# Minibinder against a Rhodococcus phage tail terminator protein: a substitution walkthrough

The target is a phage tail terminator protein from Rhodococcus, and the sequence shown may be one domain of it. Proteins of this family cap the end of the tail tube in long-tailed phages.

Target sequence: MSQTTRSQLRTGLALHLAAAGLARYDESEKYPTGDDPVRPAVFLRAVMPDIPDTAVTISVIDDRRDRDAHNPDLYVRLRFRGAGRSVRAVDDPADAVFNHLHTFEPTADRQRWPGGVNVLTCFRTVSTESTPDTTGRYMRADTYRITLNPGD

The site is mostly a strand surface with loops at its edges. It mixes charged residues (D62, R67, D68, D73, R77, R145) with a greasy area around F98, F104, F123 and V126.

The binder is a 76-residue minibinder. Helix 2, helix 3 and the loop between them make the contacts.

Starting binder: NARIDEVRRMKRELEKLDPRDYDVRHFSDLLEHILREFDADPELIRVEAQIMESLRRIFRRVVALARRRARERGDS

Predicted structure:
């Protein structure tokens, strides 16, 4: 029974969001078709690239797998940026992701994300205020605790 | 910040329970993470009202389960 790696978790989450129509993900992380204000372009890194305007980065910021090997907790930061000078441009995609990912009940059914990532729960912990960058594009970071169920 | 103070109170109450209990461990870790994130950036980090409601529900459940399991073992 092998544990899910940080890379598997980031990729699985990216593919999961893309399948739900909440983001777009290309493994090359190149998005030549330009900006999509509804589906942020996914980057599996901590640093937000300059383009496209509508983007989300996925990074693992805390790894608690040493505390429970059976149902490990990993903390993932989703940093969103929206186009233009509208706070809704960042909040609407970030809130859509929240509505899809957040487990409101502790007994939620298991989920299987792409790449063999088995998730027991996904709980959004904190958010930053949505504040503009130097060019007026709003940015917001949401943190999610993901409880894995590597099982079979 | 009233919400963060509530998180601190929940964490203190969990410290009275069995630290080996599965639910106590996972929820204590969650609250500790929230407090660390807030301490790192208290001006920007927020715990939204709907998240506070979720934390309250989880807290009540975890306390009830941990106390029941302790009684079943004969612990007090």
């Amino acid at each position: 029974m092998s544990q899910t790696t940080r890379s598997q978790l980031r990729t699985g989450l990216a593919l999961h969001l893309a399948a739900a129509g909440l983001a777009r993900y290309d493994e090359s992380e190149k998005y030549p078709t330009g900006d999509d204000p509804v589906r942020p372009a996914v980057f599996l890194r901590a640093v937000m690239p300059d383009i496209p305007d509508t983007a989300v980065t996925i990074s693992v910021i805390d790894d608690r797998r040493d505390r429970d090997a059976h149902n490990p907790d990993l903390y993932v930061r989703l940093r969103f940026r929206g186009a233009g000078r509208s706070v809704r441009a960042v909040d609407d995609p970030a809130d859509a992701v929240f509505n899809h990912l957040h487990t409101f009940e502790p007994t939620a059914d298991r989920q299987r994300w792409p790449g063999g990532v088995n998730v027991l729960t996904c709980f959004r912990t904190v958010s930053t205020e949505s504040t503009p960058d130097t060019t007026g594009r709003y940015m917001r970071a949401d943190t999610y605790r993901i409880t894995l169920n590597p099982g079979d | 910040n009233a919400r963060i103070d509530e998180v601190r109170r929940m964490k203190r109450e969990l410290e009275k329970l069995d630290p080996r209990d599965y639910d106590v461990r996972h929820f204590s870790d969650l609250l500790e993470h929230i407090l660390r994130e807030f301490d790192a950036d208290p001006e920007l980090i927020r715990v939204e009202a709907q998240i506070m409601e979720s934390l309250r529900r989880i807290f009540r459940r975890v306390v009830a389960l941990a106390r029941r399991r302790a009684r079943e073992r004969g612990d007090s």

Structures and outcomes alike are computed here: every verdict on binding comes from a predicted interface score, not from an experiment. Each step is compared with the template, meaning the best design so far, and replaces it only if it scores above it.

## Step 1: Q50E and S54G

The substitutions are Q50E and S54G, both in binder helix 3. Together they are predicted to be tolerated, scoring about level with the template, which stays as it was. Q50 packs on target F98, and E50 still does. S54 packs on target F123, while G54 has only a faint contact with F104. Glycine has no side chain to pack with, so a loss there is easy to understand, but the score hardly registers it.

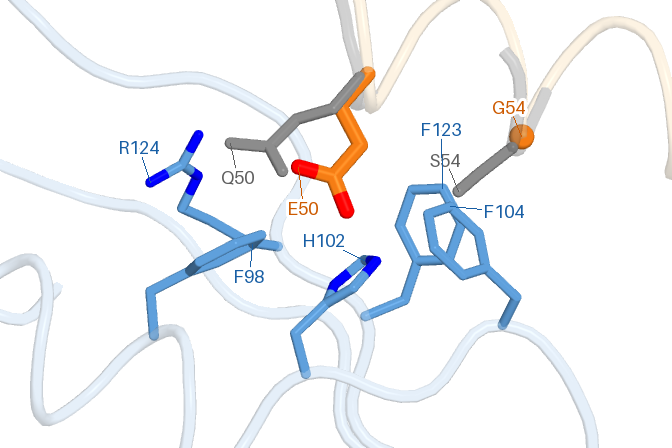
Q50E and S54G with target residues F98, H102, F104, F123 and R124; the old side chains are gray, the new ones orange and the target's residues blue. The close-ups each come from a single predicted structure, whose polar contacts are dashed; the discussion ignores those that don't recur across predictions.

## Step 2: I34Q and Q50G

I34Q changes the middle of binder helix 2, and Q50G changes the start of helix 3. The pair is predicted to be strongly damaging, so the template is kept. In the template, I34 packs on target T125 and V126, and Q50 on F98. The model finds no reliable placement for the variant, so its new contacts can't be read. A likely factor is that polar glutamine suits the I34 position poorly, but Q50G changes too and the two can't be separated.

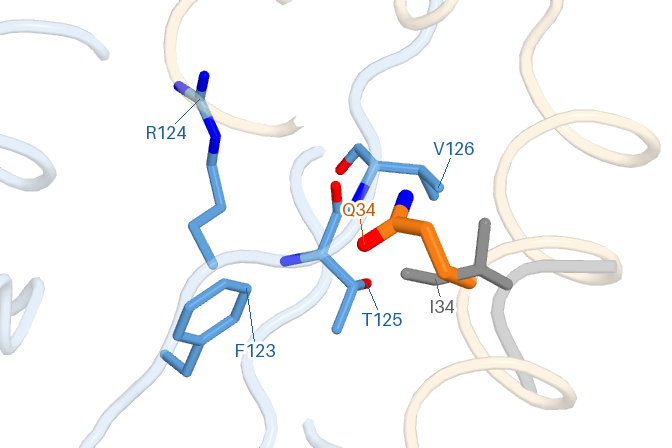
I34Q laid onto the earlier design's pose, with target residues F123, R124, T125 and V126.

## Step 3: I45A

I45A is a lone substitution in the binder loop between helices 2 and 3. It scores far below the template, which carries on unchanged. I45 packs on target V126; A45 only grazes V126, S127 and T128. Binder Y22 and H26 also lose their contacts with N71. The probable reason is size: alanine is too small to fill the space isoleucine occupies against V126.

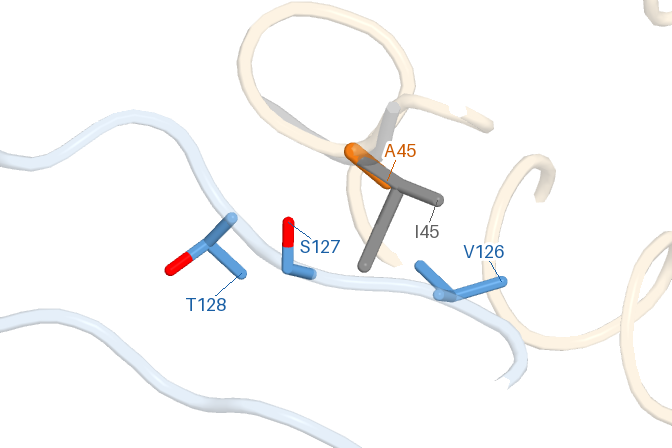
I45A with target residues V126, S127 and T128.

## Step 4: H33K

H33K, again alone, sits in binder helix 2. It underperforms the template in silico by a plain margin, and H33 stays. H33 packs on target Y75. K33 forms salt bridges with D68 and D73, but the binder has to adopt a different pose, and the lysine ends up near R145, a like charge. New charge pairs evidently don't guarantee a better score; perhaps they don't repay what the original pose provided.

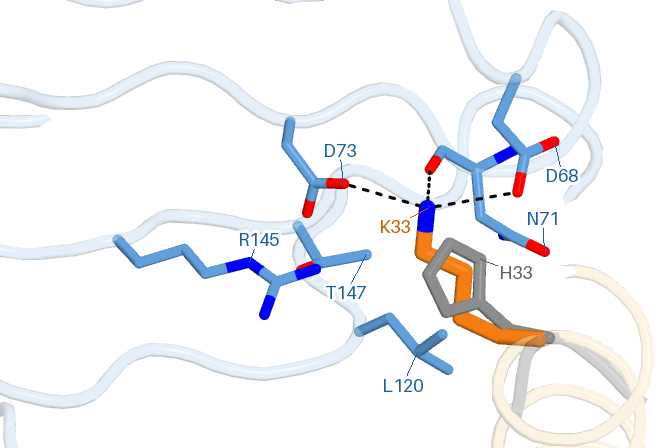
H33K, with the old binder laid onto the new pose, and target residues D68, N71, D73, L120, R145 and T147.

## Step 5: I34R, L44H and I51W

This step combines I34R in helix 2, L44H in the loop and I51W in helix 3. The trio is expected to be a much weaker binder, and none of it is carried forward. In the template, I34 packs on target T125 and V126, I51 packs on F98, F123 and R124, and L44 shares a backbone-to-backbone hydrogen bond with E129. The variant has no dependable modelled pose. Putting a charged arginine where I34 makes greasy contacts may contribute, though the bulkier W51 or H44 could be at fault as well.

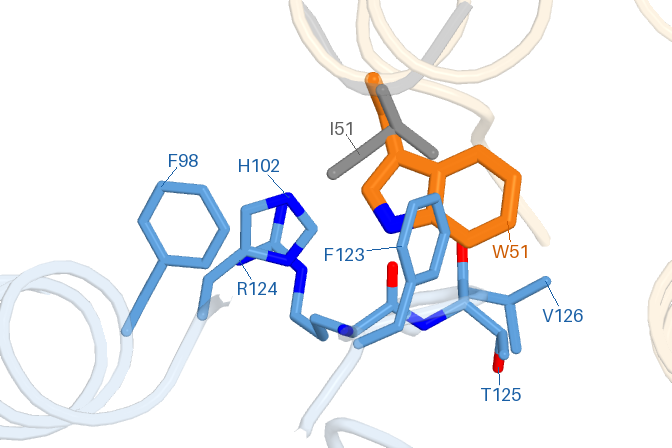
I51W laid onto the earlier design's pose, with target residues F98, H102, F123, R124, T125 and V126.

## Step 6: E32R and I58Q

E32R is in helix 2 and I58Q in helix 3. Together they score far below the template, which remains in place. E32 has only a slight contact with target R67, whereas I58 packs on F123. The prediction gives no trustworthy pose for the variant. Both changes look unfavorable on paper, since R32 brings positive charge towards R67 and Q58 puts a polar group by a phenylalanine, but their shares can't be told apart.

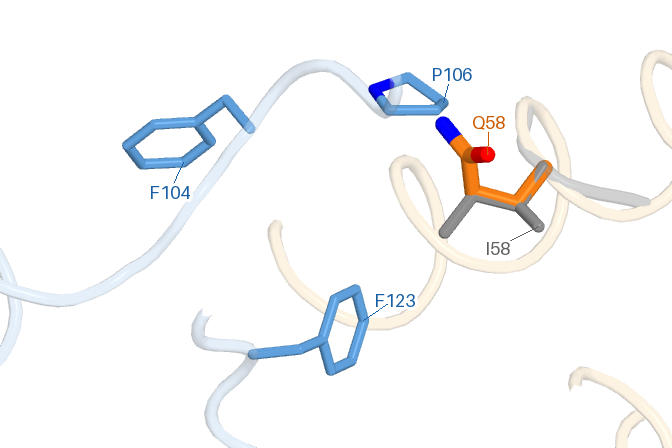
I58Q laid onto the earlier design's pose, with target residues F104, P106 and F123.

## Step 7: E37V, R46N and E48D

E37V changes helix 2, while R46N and E48D change the loop. The combination is predicted to be severely damaging, and the template keeps all three original residues. E37 forms a salt bridge with target R77, hydrogen-bonds to T143 and packs on V126. R46 pairs with E129, and E48 with R124. No pose of the variant is firm enough to interpret. Uncharged V37 and N46 can't form salt bridges, which is a reasonable partial explanation, but no single substitution can be blamed.

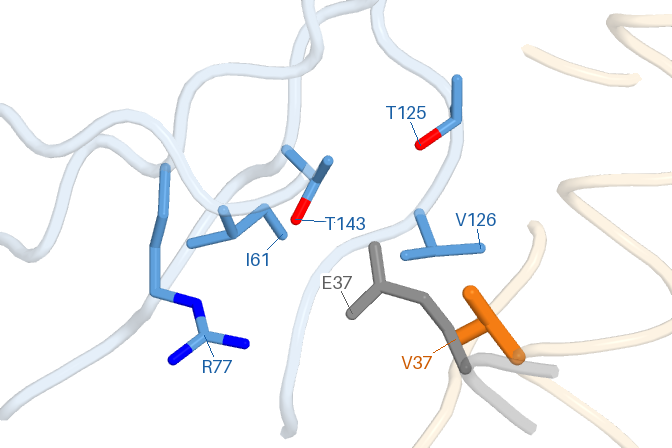
E37V with target residues I61, R77, T125, V126 and T143.

## Step 8: L44E

L44E is a single loop substitution. It is predicted to be advantageous by a plain margin, so E44 enters the template. The direct contact doesn't change: residue 44 keeps its backbone-to-backbone hydrogen bond with target E129. Elsewhere, binder H26 gains a hydrogen bond to R145 but loses the one to D68, and Y22 lets go of N71. These contacts don't really explain the gain, particularly as the new glutamate lies near an acidic target residue.

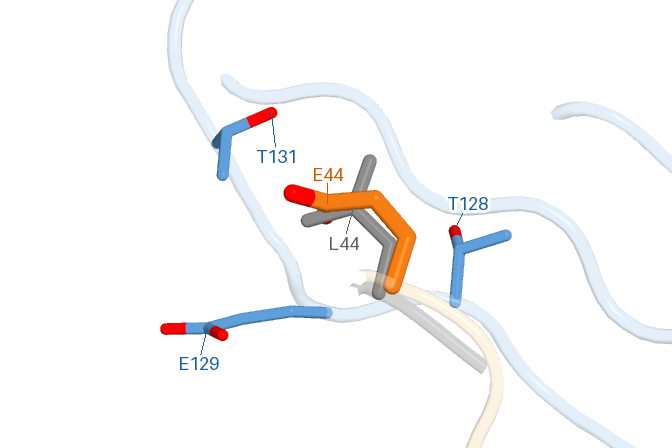
L44E with target residues T128, E129 and T131.

## Step 9: L30M, I45V and S54D

Three substitutions are made on the new template: L30M in helix 2, I45V in the loop and S54D in helix 3. As a set they outperform it in silico, and all three are carried forward. M30 packs on target F123, T125 and R145. V45 still packs on V126, as I45 does. D54 keeps the hydrogen bond to H102 and packs on F104 as well as F123. The set largely preserves the existing contacts, which may be why it is accepted, but the gain can't be assigned to any one member.

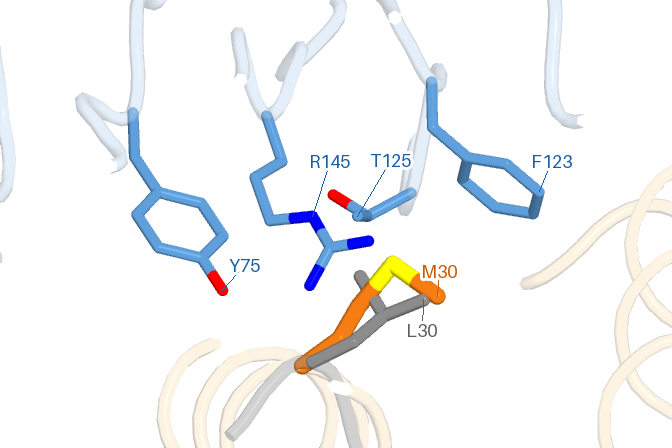
L30M with target residues Y75, F123, T125 and R145.

## Step 10: E37I and R57Q

E37I is in helix 2 and R57Q in helix 3. The pair is expected to be a weaker binder, and the template holds. E37 has its salt bridge with target R77 and its hydrogen bond to T143; I37 has neither, and only skims I61 and V126. Q57 still packs on F104, as R57 does. The loss of charge opposite R77 is the more visible change, so it is the likelier cause, though R57Q isn't tested alone.

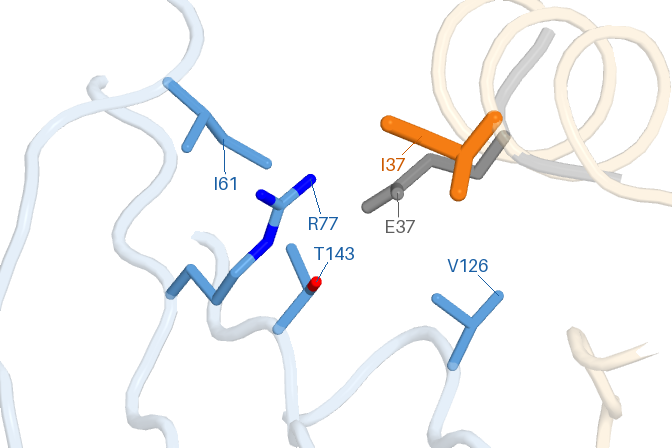
E37I with target residues I61, R77, V126 and T143.

## Step 11: H26K and E44Q

H26K is in helix 2, and E44Q revisits the loop position from step 8. Together they score above the template, and both are kept. H26 hydrogen-bonds to target D73 and R145. K26 instead forms salt bridges with D68 and D73, and its side chain hydrogen-bonds to the backbone of N71. Q44 keeps the backbone bond with E129 and the packing on T128, without the like charge that E44 holds close to E129. Better charge matching is a plausible reason at both positions, with the credit shared.

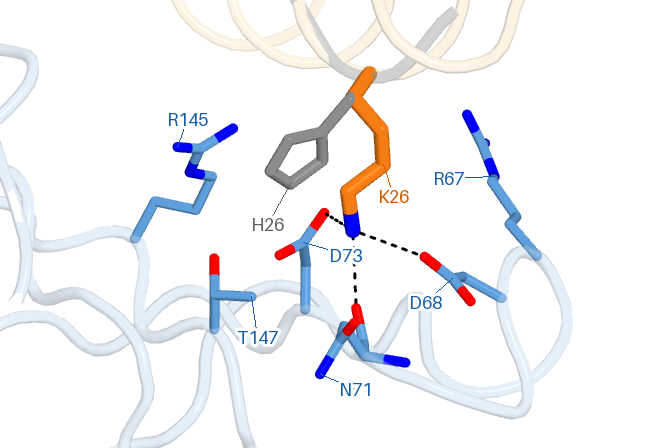
H26K with target residues R67, D68, N71, D73, R145 and T147.

## Step 12: K26Y, R46T and L55A

The substitutions are K26Y in helix 2, R46T in the loop and L55A in helix 3. This set underperforms the template, so K26, R46 and L55 remain. Y26 gives up the salt bridges with target D68 and D73 and turns to T121, R145 and T147. T46 keeps the backbone bond with S127 but loses the salt bridge with E129. A55 scarcely reaches F123, where L55 packs. Lost charge pairs and lost bulk could both matter, and the step doesn't say which counts most.

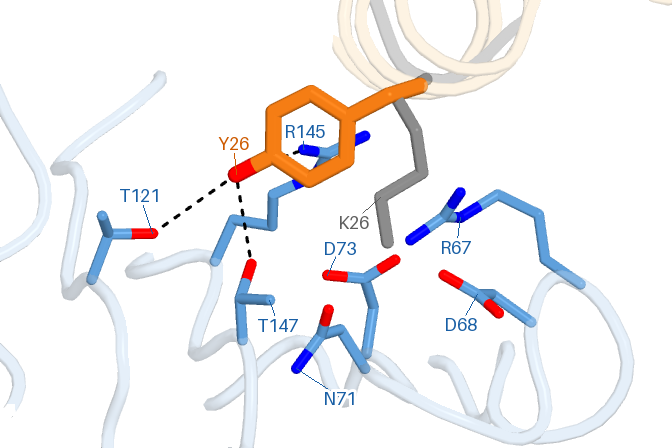
K26Y with target residues R67, D68, N71, D73, T121, R145 and T147.

## Step 13: D29M, E37K and V45A

D29M and E37K are in helix 2, V45A in the loop. The trio is predicted to be heavily damaging, and the template is retained. D29 forms a salt bridge with target R67, E37 one with R77, and V45 packs on V126. In the variant the binder moves to a different pose: M29 and A45 have no lasting target contact, and K37 pairs with E105. Reversing the charge at 37 is a poor match for R77, which may help push the binder away, but all three changes are confounded.

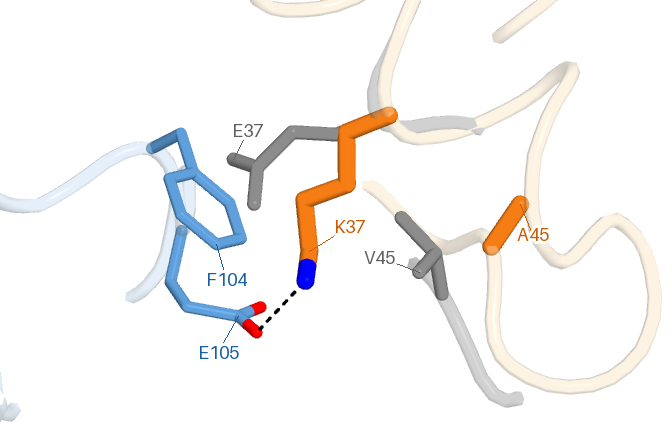
E37K and V45A, with the old binder laid onto the new pose, and target residues F104 and E105.

## Step 14: I34E, R36K and V47T

I34E and R36K fall in helix 2, V47T in the loop. The result scores far below the template, which doesn't change. I34 packs on target T125 and V126, R36 forms a salt bridge with D62, and V47 makes only a weak contact. The modelled pose is too uncertain to show what replaces them. Since R36K keeps the positive charge, the charged E34 in a greasy spot seems the likelier problem, but that remains a guess.

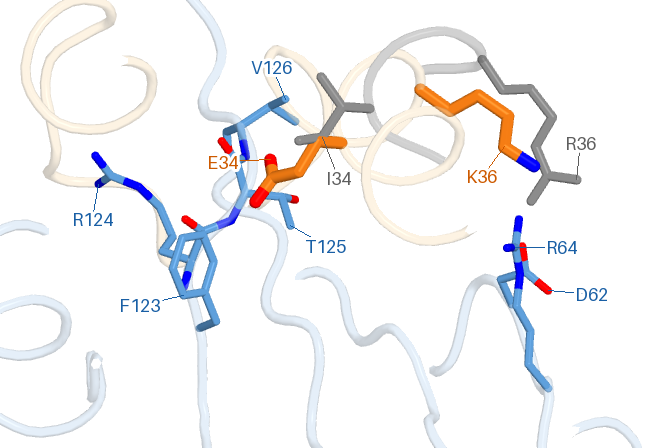
I34E and R36K laid onto the earlier design's pose, with target residues D62, R64, F123, R124, T125 and V126.

## Step 15: Y22M, L55F and I58L

Y22M is in helix 2, with L55F and I58L in helix 3. The combination is expected to bind less well than the template, which stays. Y22 hydrogen-bonds to target D68; M22 only packs, on R67 and D68. F55 still packs on F123 and adds T125, while L58 keeps F123 but drops F104. Methionine can't replace the tyrosine's hydrogen bond, which may account for part of the drop.

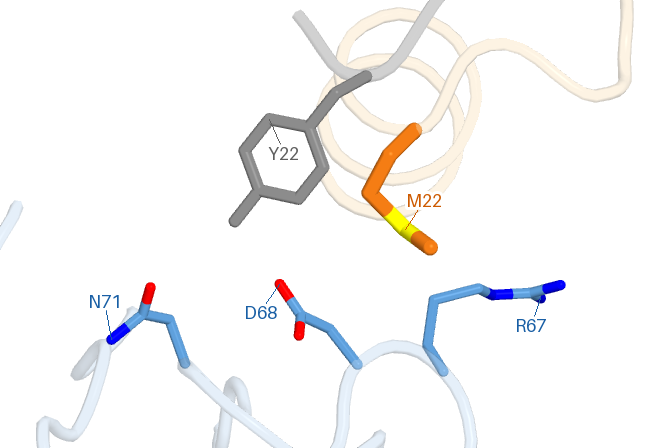
Y22M with target residues R67, D68 and N71.

## Step 16: D29E, E37I and E48R

D29E and E37I change helix 2, and E48R changes the loop. Together they are predicted to be very damaging, and the template is left alone. The binder settles in another pose, where E29 pairs with target R145 instead of R67, I37 packs on T103, F104 and F123, and R48 contacts P106. I37 finds greasy neighbors but has no charge for R77, a likely part of the loss. The shares of the other two are unknown.

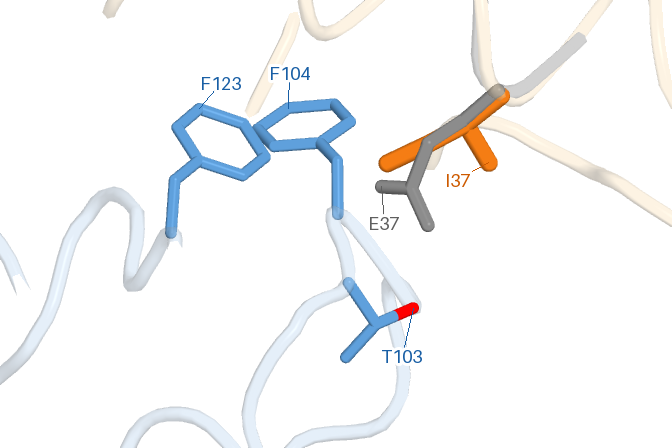
E37I, with the old binder laid onto the new pose, and target residues T103, F104 and F123.

## Step 17: K26I

K26I stands alone in helix 2. It scores plainly below the template, so K26 is kept. K26 forms salt bridges with target D68 and D73; I26 merely packs on D68. Binder E32 also loses its salt bridge with R64, and H33 its packing there. An uncharged side chain can't pair with two acidic residues, which probably explains much of the drop.

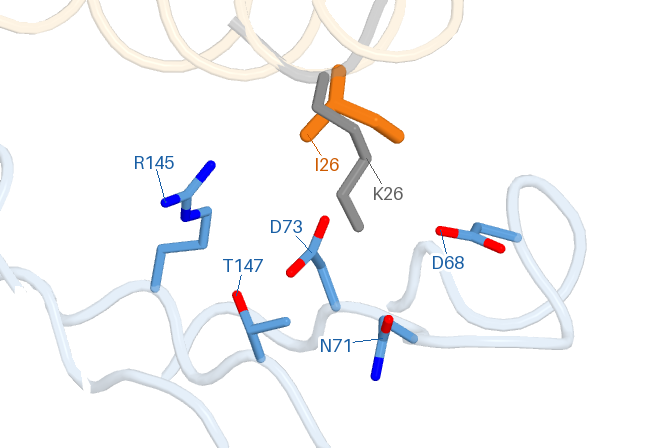
K26I with target residues D68, N71, D73, R145 and T147.

## Step 18: H33L, E37Y and D54I

H33L and E37Y are in helix 2, D54I in helix 3. The trio is predicted to be a far weaker binder, and the template survives intact. H33 packs on target D62, R64 and Y75, E37 holds R77 and T143, and D54 hydrogen-bonds to H102. The variant yields no pose worth reading. All three replacements remove polar or charged groups that have polar partners, a fair but unseparated explanation.

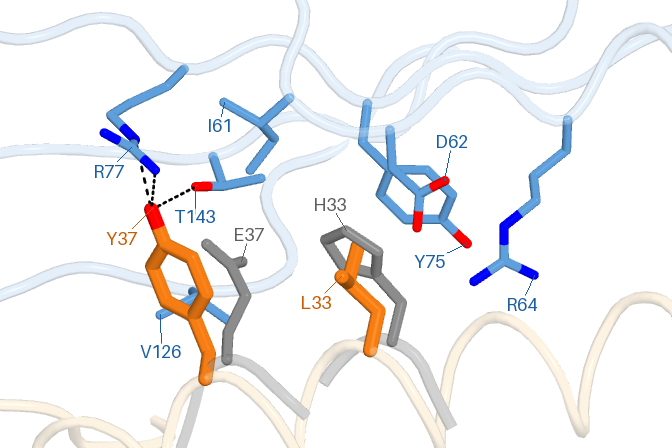
H33L and E37Y with target residues I61, D62, R64, Y75, R77, V126 and T143.

## The best design and what this target wants

The best design is the template as it stands after step 11. It carries H26K, L30M, L44Q, I45V and S54D, and is predicted to be far better than the starting binder.

Final binder: NARIDEVRRMKRELEKLDPRDYDVRKFSDMLEHILREFDADPEQVRVEAQIMEDLRRIFRRVVALARRRARERGDS

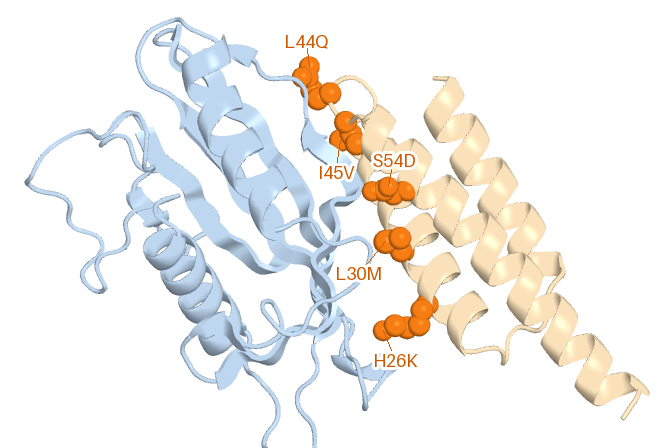
The whole final complex, with the target pale blue, the binder pale orange and the side chains that differ from the start shown as orange spheres.

The predictions favor a binder that matches charges along helix 2 and fills greasy space from the loop and helix 3. The clearest lessons come from substitutions tested alone. Position 45 wants a branched aliphatic side chain against target V126: alanine alone costs a great deal, while valine sits in a successful set. Position 26 favors lysine facing D68 and D73, since isoleucine alone is worse. Position 33 favors histidine over lysine, even though the lysine finds acidic partners.

Other lessons are less certain because edits came together. E37 faces R77 and T143, and every set that replaces it, whether with valine, isoleucine, lysine or tyrosine, scores lower. I34 packs on T125 and V126, and each set that puts glutamine, arginine or glutamate there fares much worse. Keeping an acid at 37 and a greasy residue at 34 is therefore the safer choice. D29 opposite R67, R36 opposite D62 and R46 opposite E129 also look worth keeping, on thinner evidence.

In helix 3, I51, L55 and I58 supply greasy contacts around F123, and no set that alters them improves the score. D54, next to H102, belongs to a successful set. Position 44 is more forgiving: its bond to E129 runs through the backbone, and both glutamate and glutamine appear in improved designs. What the predictions advise against is small or polar residues in the greasy contacts, and side chains that leave the target's charged residues without a partner.